# Fitting a nanobody to a Marinilabiliaceae host-attachment protein

The target is a Marinilabiliaceae protein described as required for attachment to host cells, or possibly one domain of it. The site is a strand, the loop that follows it and a neighbouring helix. Every structure and every effect on binding described here is computed, not measured.

Target sequence: MRKEVGIWLDTNKAVLVSLMDGNNESVQVLESEVESRTRFPGEKKNSRMGSLLTNADDNKVTNRKKQQKHHYYQEIMKHVGSEVNALYLFGPSKAKIELEKELKENAHFSHTDINVESADKMTEKQMIARVRNYFETQKNGKHDKVVH

Starting nanobody, 126 residues: QVQLVESGGGLVQAGDSLRLSCAASGRISSTYPMAWFRQAPGKEREFVAAISGIVGIPYYADSVRGRFTISKDNAKNTVNLRMNSLKSEDTAIYYCAASRRLTLRPSRWKEYVEYWGQGTQVTVSS

Predicted structure:
């Protein structure tokens, strides 16, 4: 049994398209916890009284975002699961590169073929089609006798 | 057409255990994440637990962590919620839910539900 997973991602969400034996696709969307940088204009300053006293606010915000990104990438890897033969990562941001780095550091994926490509935002239908096309054209893992 | 059917609700005493089941059918494949929500009288429907469809990764609301266990039987396309150490605060209608989307933002869980069950009543008397 061959498991192939394509992942379209940015920092906000990942769309996992799983193929089992080339044709039995399933789609899962995982929304990131990484918050957009825009604060509420009406956010009360009193909620930050302690941090104003310490002058550590900027480092806390940056560190929290890094932790949220790491958690996001780790959750993606959990949802891919072990025993995946090939991964195809694509999307518009550095998220695909950061995820690739975490995948290569994880022993569960040491035997997984990983390919990464740039891509713009696209519809879910377009993501599914791109993943199916990628695995069909990159590998001759389709049925050997199809041409008959 | 009904896509999700809950069962197992009832009246129990505080401290008891109860097991809810939800059978999915039709267009809800065994790879769908599934979840339980609950709604007490006069309150908003709130997230209880979710489980991813393929790998079976569970997620819990803080109010139930350690007491409730979600599990999924992909062969039967069912999700179960074992509820231990029940409290009167657990009294609610429990709804099965399914969606291809999971979120790491707890406040957004309800927004992503694609299919809802009709609910099953759980009543915990003191």

Residues are numbered sequentially along each chain, without an antibody numbering scheme. The target's strand runs from S26 to E31, its loop includes S32 and E33, and its helix presents H71, Y72, E75, K78 and H79. All mutations are in the binder, and each is made on and compared with the incumbent, the best design so far.

## Trial 1: T31->N

What happens when an amide replaces a hydroxyl-bearing side chain in CDR1?

Prediction: T31->N is tolerated, with essentially no change in modelled binding. Threonine rests against the target's S26, and asparagine does the same. Either small polar residue seems adequate at this end of the strand. The starting design remains the incumbent.

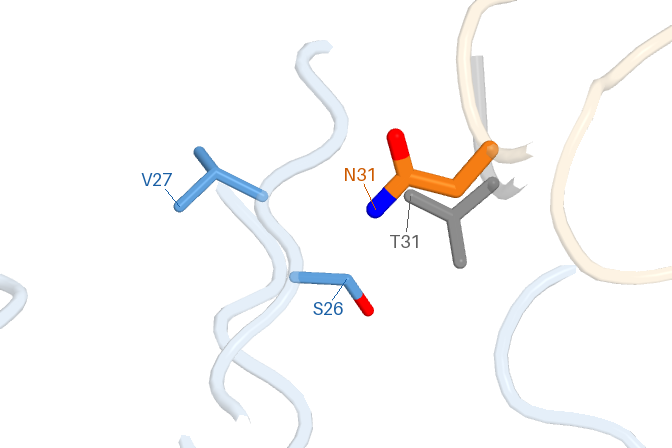
T31->N near target S26 and V27, with the old side chain gray, the new one orange and the target's residues blue. Dashes in these pictures mark polar contacts in a single prediction; the text goes by what most predictions agree on, which may be fewer bonds.

## Trial 2: L104->Q

How does glutamine compare with leucine at this CDR3 position?

Prediction: L104->Q is severely damaging. The leucine nestles among target L30, E33, H71, Y72 and E75, while its backbone hydrogen-bonds to target E31. With glutamine, no reliable bound arrangement emerges. The hollow between strand and helix probably needs a nonpolar occupant, since burying an amide means stripping away its water.

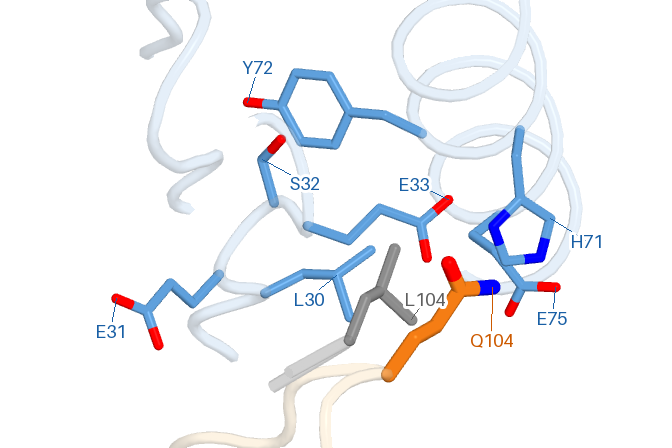
L104->Q overlaid on the earlier pose, among target L30, E33, H71, Y72 and E75.

## Trial 3: T31->S

What is the methyl group of this CDR1 threonine worth?

Prediction: T31->S leaves modelled binding about where it is. Serine only grazes target S26, and the binder's L104 loses touch with target H71. Neither contact appears to matter much, and the incumbent stays.

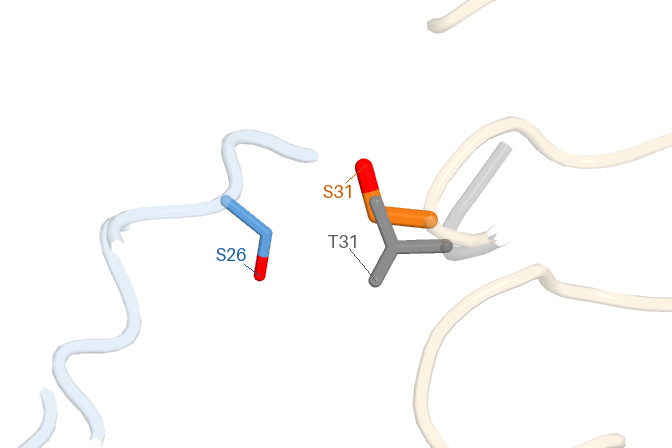
T31->S beside target S26.

## Trial 4: L102->V

What follows from shortening this CDR3 side chain by a carbon?

Prediction: L102->V gives a better predicted binder. Both residues pair their backbone with target V29 and E31, but valine also fits against target L30 and H79. Branching close to the backbone suits a strand conformation, and the compact shape may let the loop settle against the helix too. This design becomes the incumbent.

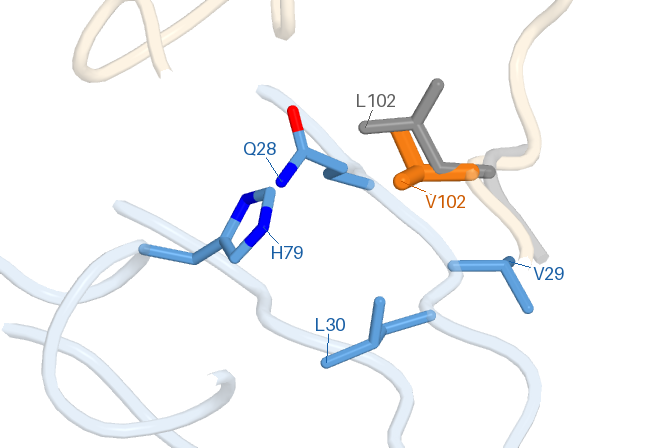
L102->V with target Q28, V29, L30 and H79.

## Trial 5: S52->T

What does an added methyl group do in CDR2?

Prediction: S52->T weakens modelled binding. Serine just brushes target Q28 and H79. Threonine makes fuller contact with H79, but the binder's T103 no longer lies snugly against target E31. The added bulk may nudge CDR3 out of place, so serine stays.

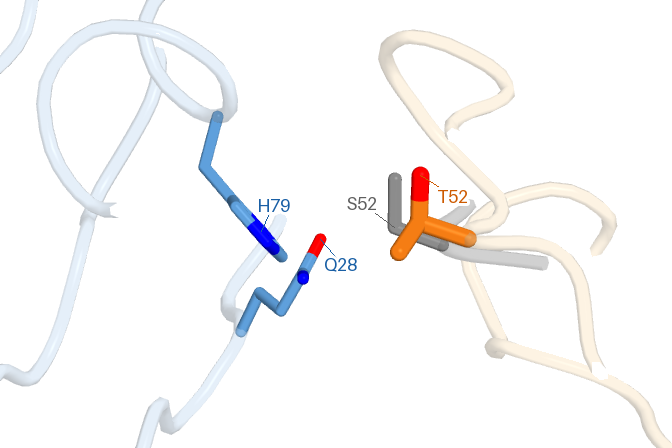
S52->T near target Q28 and H79.

## Trial 6: S52->Y

And what about an aromatic ring at the same position?

Prediction: S52->Y yields a far poorer predicted binder. Where serine hardly reaches target H79, tyrosine presses on it. Meanwhile the binder's V55 and V102 lose their packing against that histidine, and its Y59 loses a hydrogen bond to it. One large ring seems to displace several well-placed neighbours.

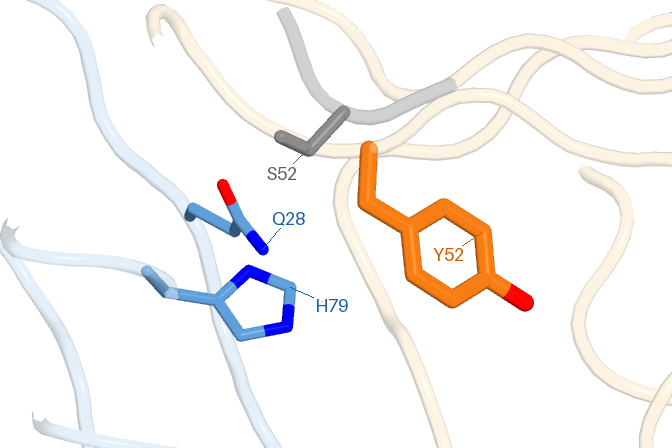
S52->Y near target Q28 and H79.

## Trial 7: V102->Y

How does tyrosine fare in place of the CDR3 valine?

Prediction: V102->Y greatly weakens modelled binding. The backbone bonds to target V29 and E31 survive, as does contact with H79, but packing on L30 goes. The binder's Y59 loses its hydrogen bonds to target E75 and H79, and its T103 loses one to E31. A new salt bridge from binder R101 to target E31 does not compensate. The ring is probably too large for the space.

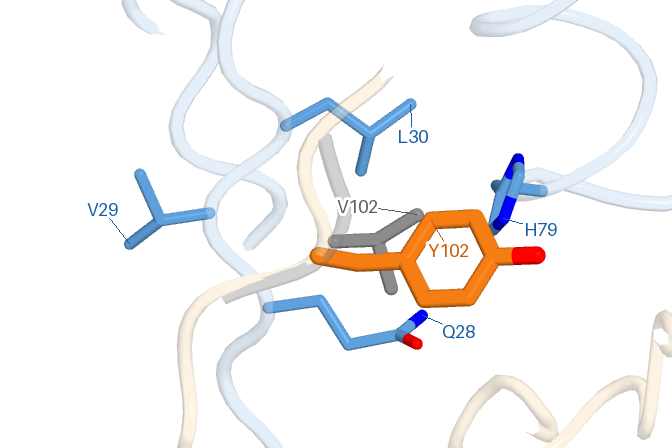
V102->Y with target Q28, V29, L30 and H79.

## Trial 8: V55->L

What comes of lengthening a hydrophobic side chain in CDR2?

Prediction: V55->L is strongly damaging. Valine and leucine both lean on target H79, and the only contact lost is between binder L104 and target H71. That same loss is tolerated in trial 3, so the contacts do not explain a drop this large. Valine is kept.

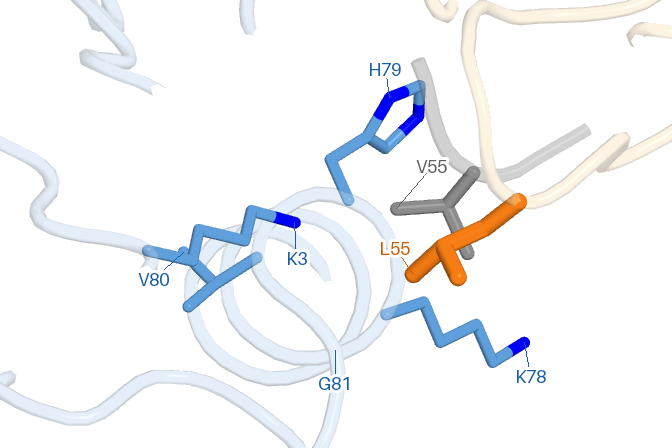
V55->L near target K78, H79, V80 and G81.

## Trial 9: V102->G

What if this CDR3 position has no side chain at all?

Prediction: V102->G makes a much poorer predicted binder, with no dependable placement on the target. Glycine could in principle keep the backbone bonds to target V29 and E31, but it cannot supply valine's packing on L30 and H79, and it makes the loop more flexible. Together with leucine and tyrosine, it suggests a narrow preference for a compact, branched side chain.

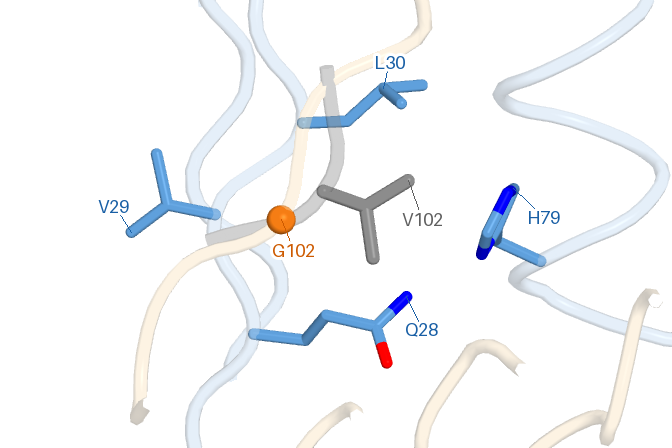
V102->G overlaid on the earlier pose, with target Q28, V29, L30 and H79.

## Trial 10: S52->D

How does a negative charge behave at this CDR2 position?

Prediction: S52->D sharply weakens modelled binding. Serine sits lightly by target Q28 and H79, whereas the aspartate variant finds no convincing pose. There are no new contacts to interpret, but a carboxylate is both larger than a hydroxyl and costlier to shield from water, which may matter in tight quarters.

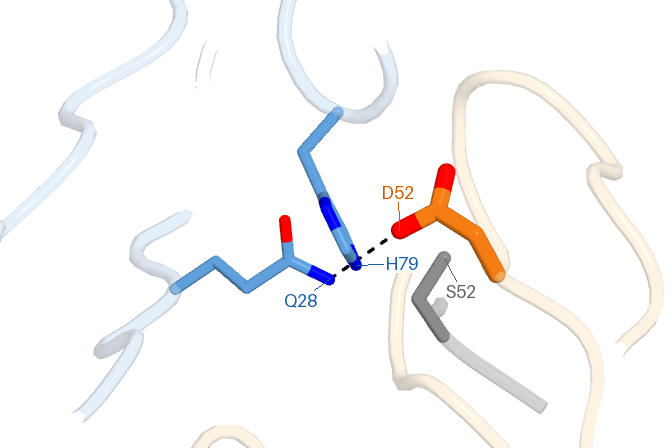
S52->D near target Q28 and H79.

## Trial 11: L104->S

What does a small polar residue do between the target's strand and helix?

Prediction: L104->S is highly damaging. The incumbent's leucine touches target L30, S32, E33, H71, Y72 and E75, and with serine the complex cannot be placed with confidence. Serine would leave most of that hollow empty. Like glutamine, it lacks the nonpolar bulk that seems to anchor CDR3.

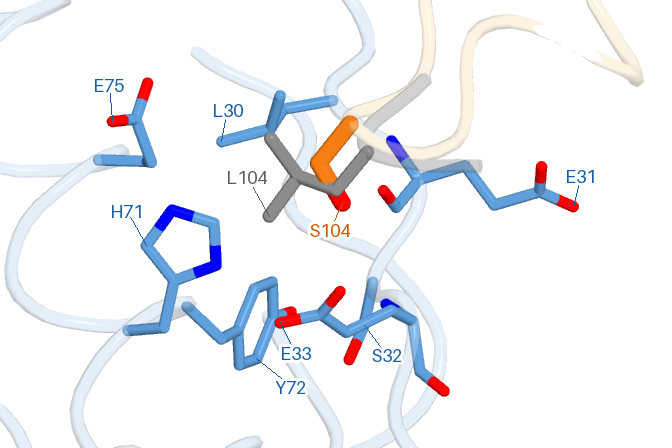
L104->S overlaid on the earlier pose, among target L30, S32, E33, H71, Y72 and E75.

## Trial 12: Y59->N

What changes when a short amide replaces this CDR2 tyrosine?

Prediction: Y59->N produces a far poorer predicted binder. Tyrosine hydrogen-bonds to E75 and H79 on the target's helix, and without it no trustworthy pose appears. Asparagine can form hydrogen bonds too, but it probably falls short of these partners and has no rigid ring to hold it in position.

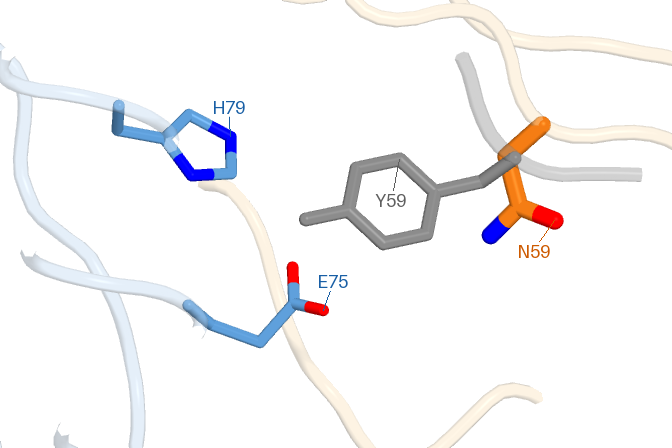
Y59->N with target E75 and H79.

## Trial 13: I54->L

Does the position of a branch matter at this spot in CDR2?

Prediction: I54->L is tolerated, with no appreciable shift in modelled binding. Isoleucine skims target S26 and Q28, and leucine skims those and S18. Such glancing contact apparently does little to distinguish the two isomers. The incumbent keeps isoleucine.

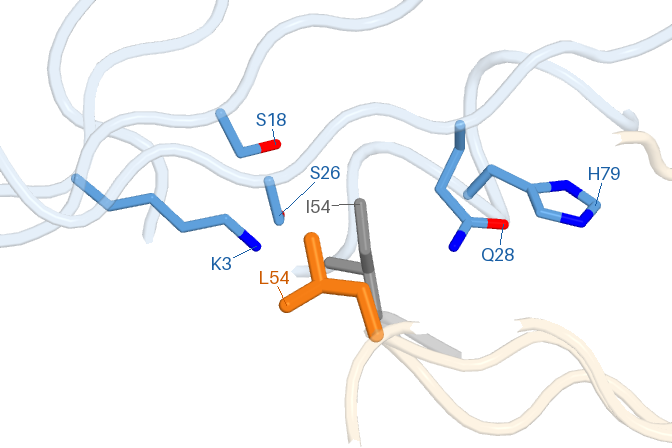
I54->L near target S18, S26 and Q28.

## Trial 14: L104->R

What does a positive charge do in a hollow bordered by glutamates?

Prediction: L104->R weakens modelled binding by a wide margin. Arginine forms salt bridges with target E33 and E75 and touches H71, but gives up leucine's packing on L30 and Y72 and its backbone bond to E31. Elsewhere, binder V102 leaves target H79, binder T103 loses its hydrogen bond to target E31, and binder R108 loses its salt bridge there. Pairing charges at the rim seems no substitute for filling the hollow.

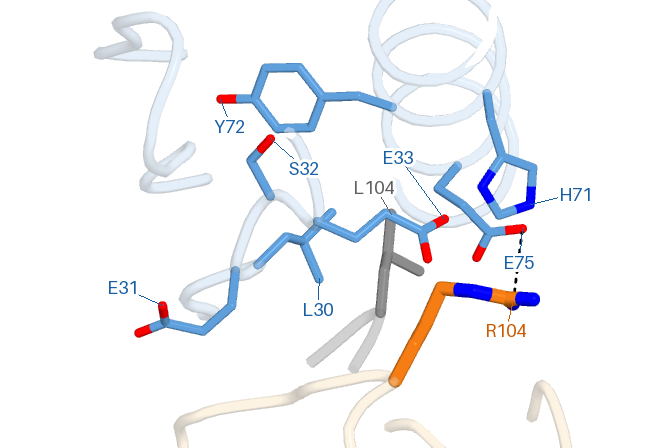
L104->R among target L30, E31, E33, H71, Y72 and E75.

## Trial 15: P33->A

What is the effect of exchanging a CDR1 proline for alanine?

Prediction: P33->A is advantageous. The incumbent's proline makes only faint contact with target Q28, and alanine has no persistent target contact, so the contacts do not account for the gain. Removing proline's backbone constraint might let the nearby loops sit more comfortably. The mutation joins V102 in the new incumbent.

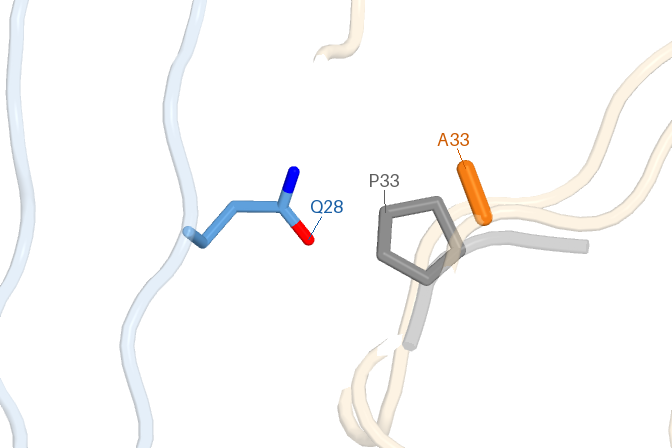
P33->A near target Q28.

## Trial 16: R101->V

What happens when a charged CDR3 residue becomes small and nonpolar?

Prediction: R101->V strengthens modelled binding. Arginine lies against target V29 but brings its positive charge close to target K13. Valine keeps the V29 contact without that charge, and the binder's R108 gains packing on target E31. Relief of repulsion is a likely reason, perhaps helped by valine's liking for strands. This variant takes over as the incumbent.

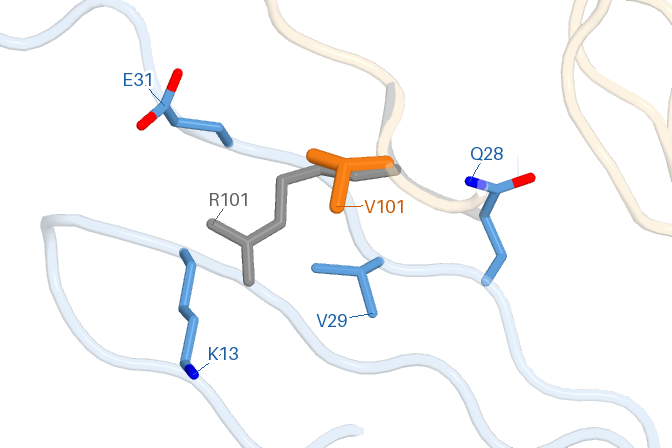
R101->V with target K13, Q28, V29 and E31.

## Trial 17: S52->R

How does a long, basic side chain fare at this CDR2 position?

Prediction: S52->R is very damaging. Arginine turns serine's slight contacts with target Q28 and H79 into real packing and adds a hydrogen bond to the backbone of target V29. However, binder V102 loses its hold on H79. Every replacement tried here is larger than serine and fares worse, which points to crowding.

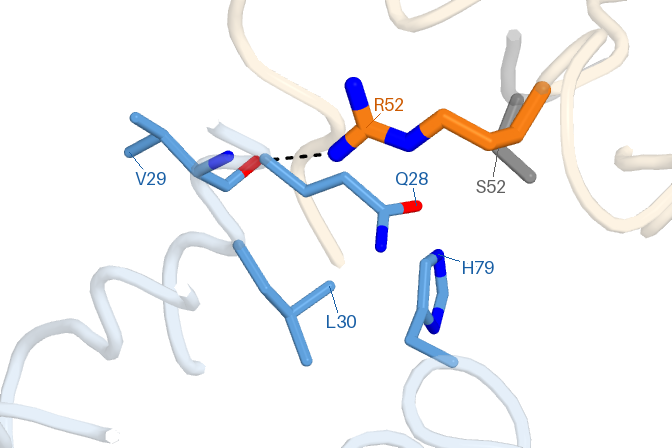
S52->R with target Q28, V29, L30 and H79.

## Trial 18: T103->R

What follows when arginine replaces a CDR3 threonine facing a glutamate?

Prediction: T103->R gives a much poorer predicted binder. Threonine hydrogen-bonds to target E31 and rests against it, while arginine keeps the packing and forms a salt bridge. But binder V102 loses contact with target H79, L104 with target L30, and R108 its packing on E31. The longer side chain seems to unseat the loop, and the incumbent stands.

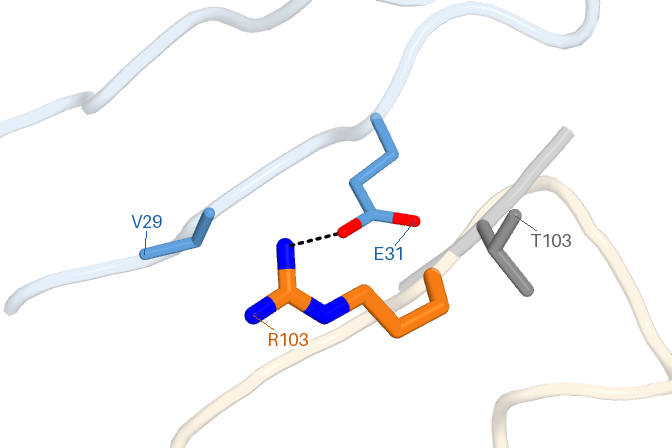
T103->R with target V29 and E31.

## The resulting design

The best design carries L102->V + P33->A + R101->V. It is a far better predicted binder than the starting nanobody, and its interface is modelled with confidence.

Final sequence: QVQLVESGGGLVQAGDSLRLSCAASGRISSTYAMAWFRQAPGKEREFVAAISGIVGIPYYADSVRGRFTISKDNAKNTVNLRMNSLKSEDTAIYYCAASRVVTLRPSRWKEYVEYWGQGTQVTVSS

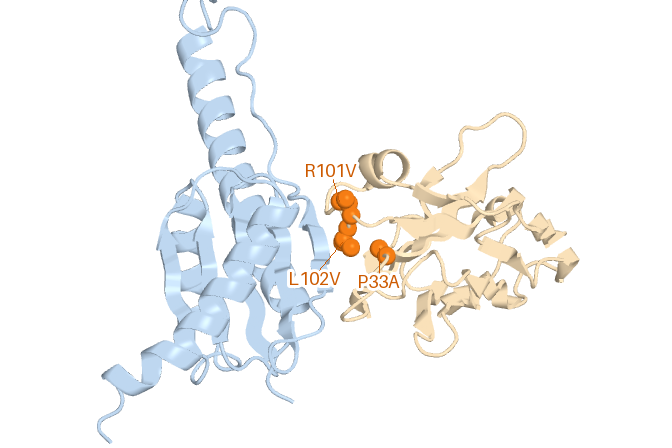
The final complex, with the target pale blue, the binder pale orange and the side chains that differ from the start as orange spheres.

## What this target wants from a binder

The predictions favor a CDR3 that pairs its backbone with the target's strand at V29 and E31 and fills the space beside the helix with well-sized nonpolar side chains. That means leucine at binder position 104, among target L30, Y72 and E75, and valine at 102, against target L30 and H79. Uncharged valine is preferred to arginine at 101, near target K13. Threonine at 103 engages target E31, as do binder R108 and Y112, while binder R105 lies along the target's loop. These last three are not tested by mutation.

On the helix, the models favor the reach of binder Y59 toward target E75 and H79, and valine over leucine at 55, with the untested I57 covering target K78 and H79. Binder position 52 does best as a small serine, and 33 does better as alanine than proline. Positions 31 and 54 accept the conservative changes tried.

The predictions argue against polar residues at 104, glycine or a large ring at 102, a short amide at 59, and added bulk at 52. They also discourage placing arginine at 103 or 104 to reach the target's glutamates, since the salt bridges come at the expense of close packing.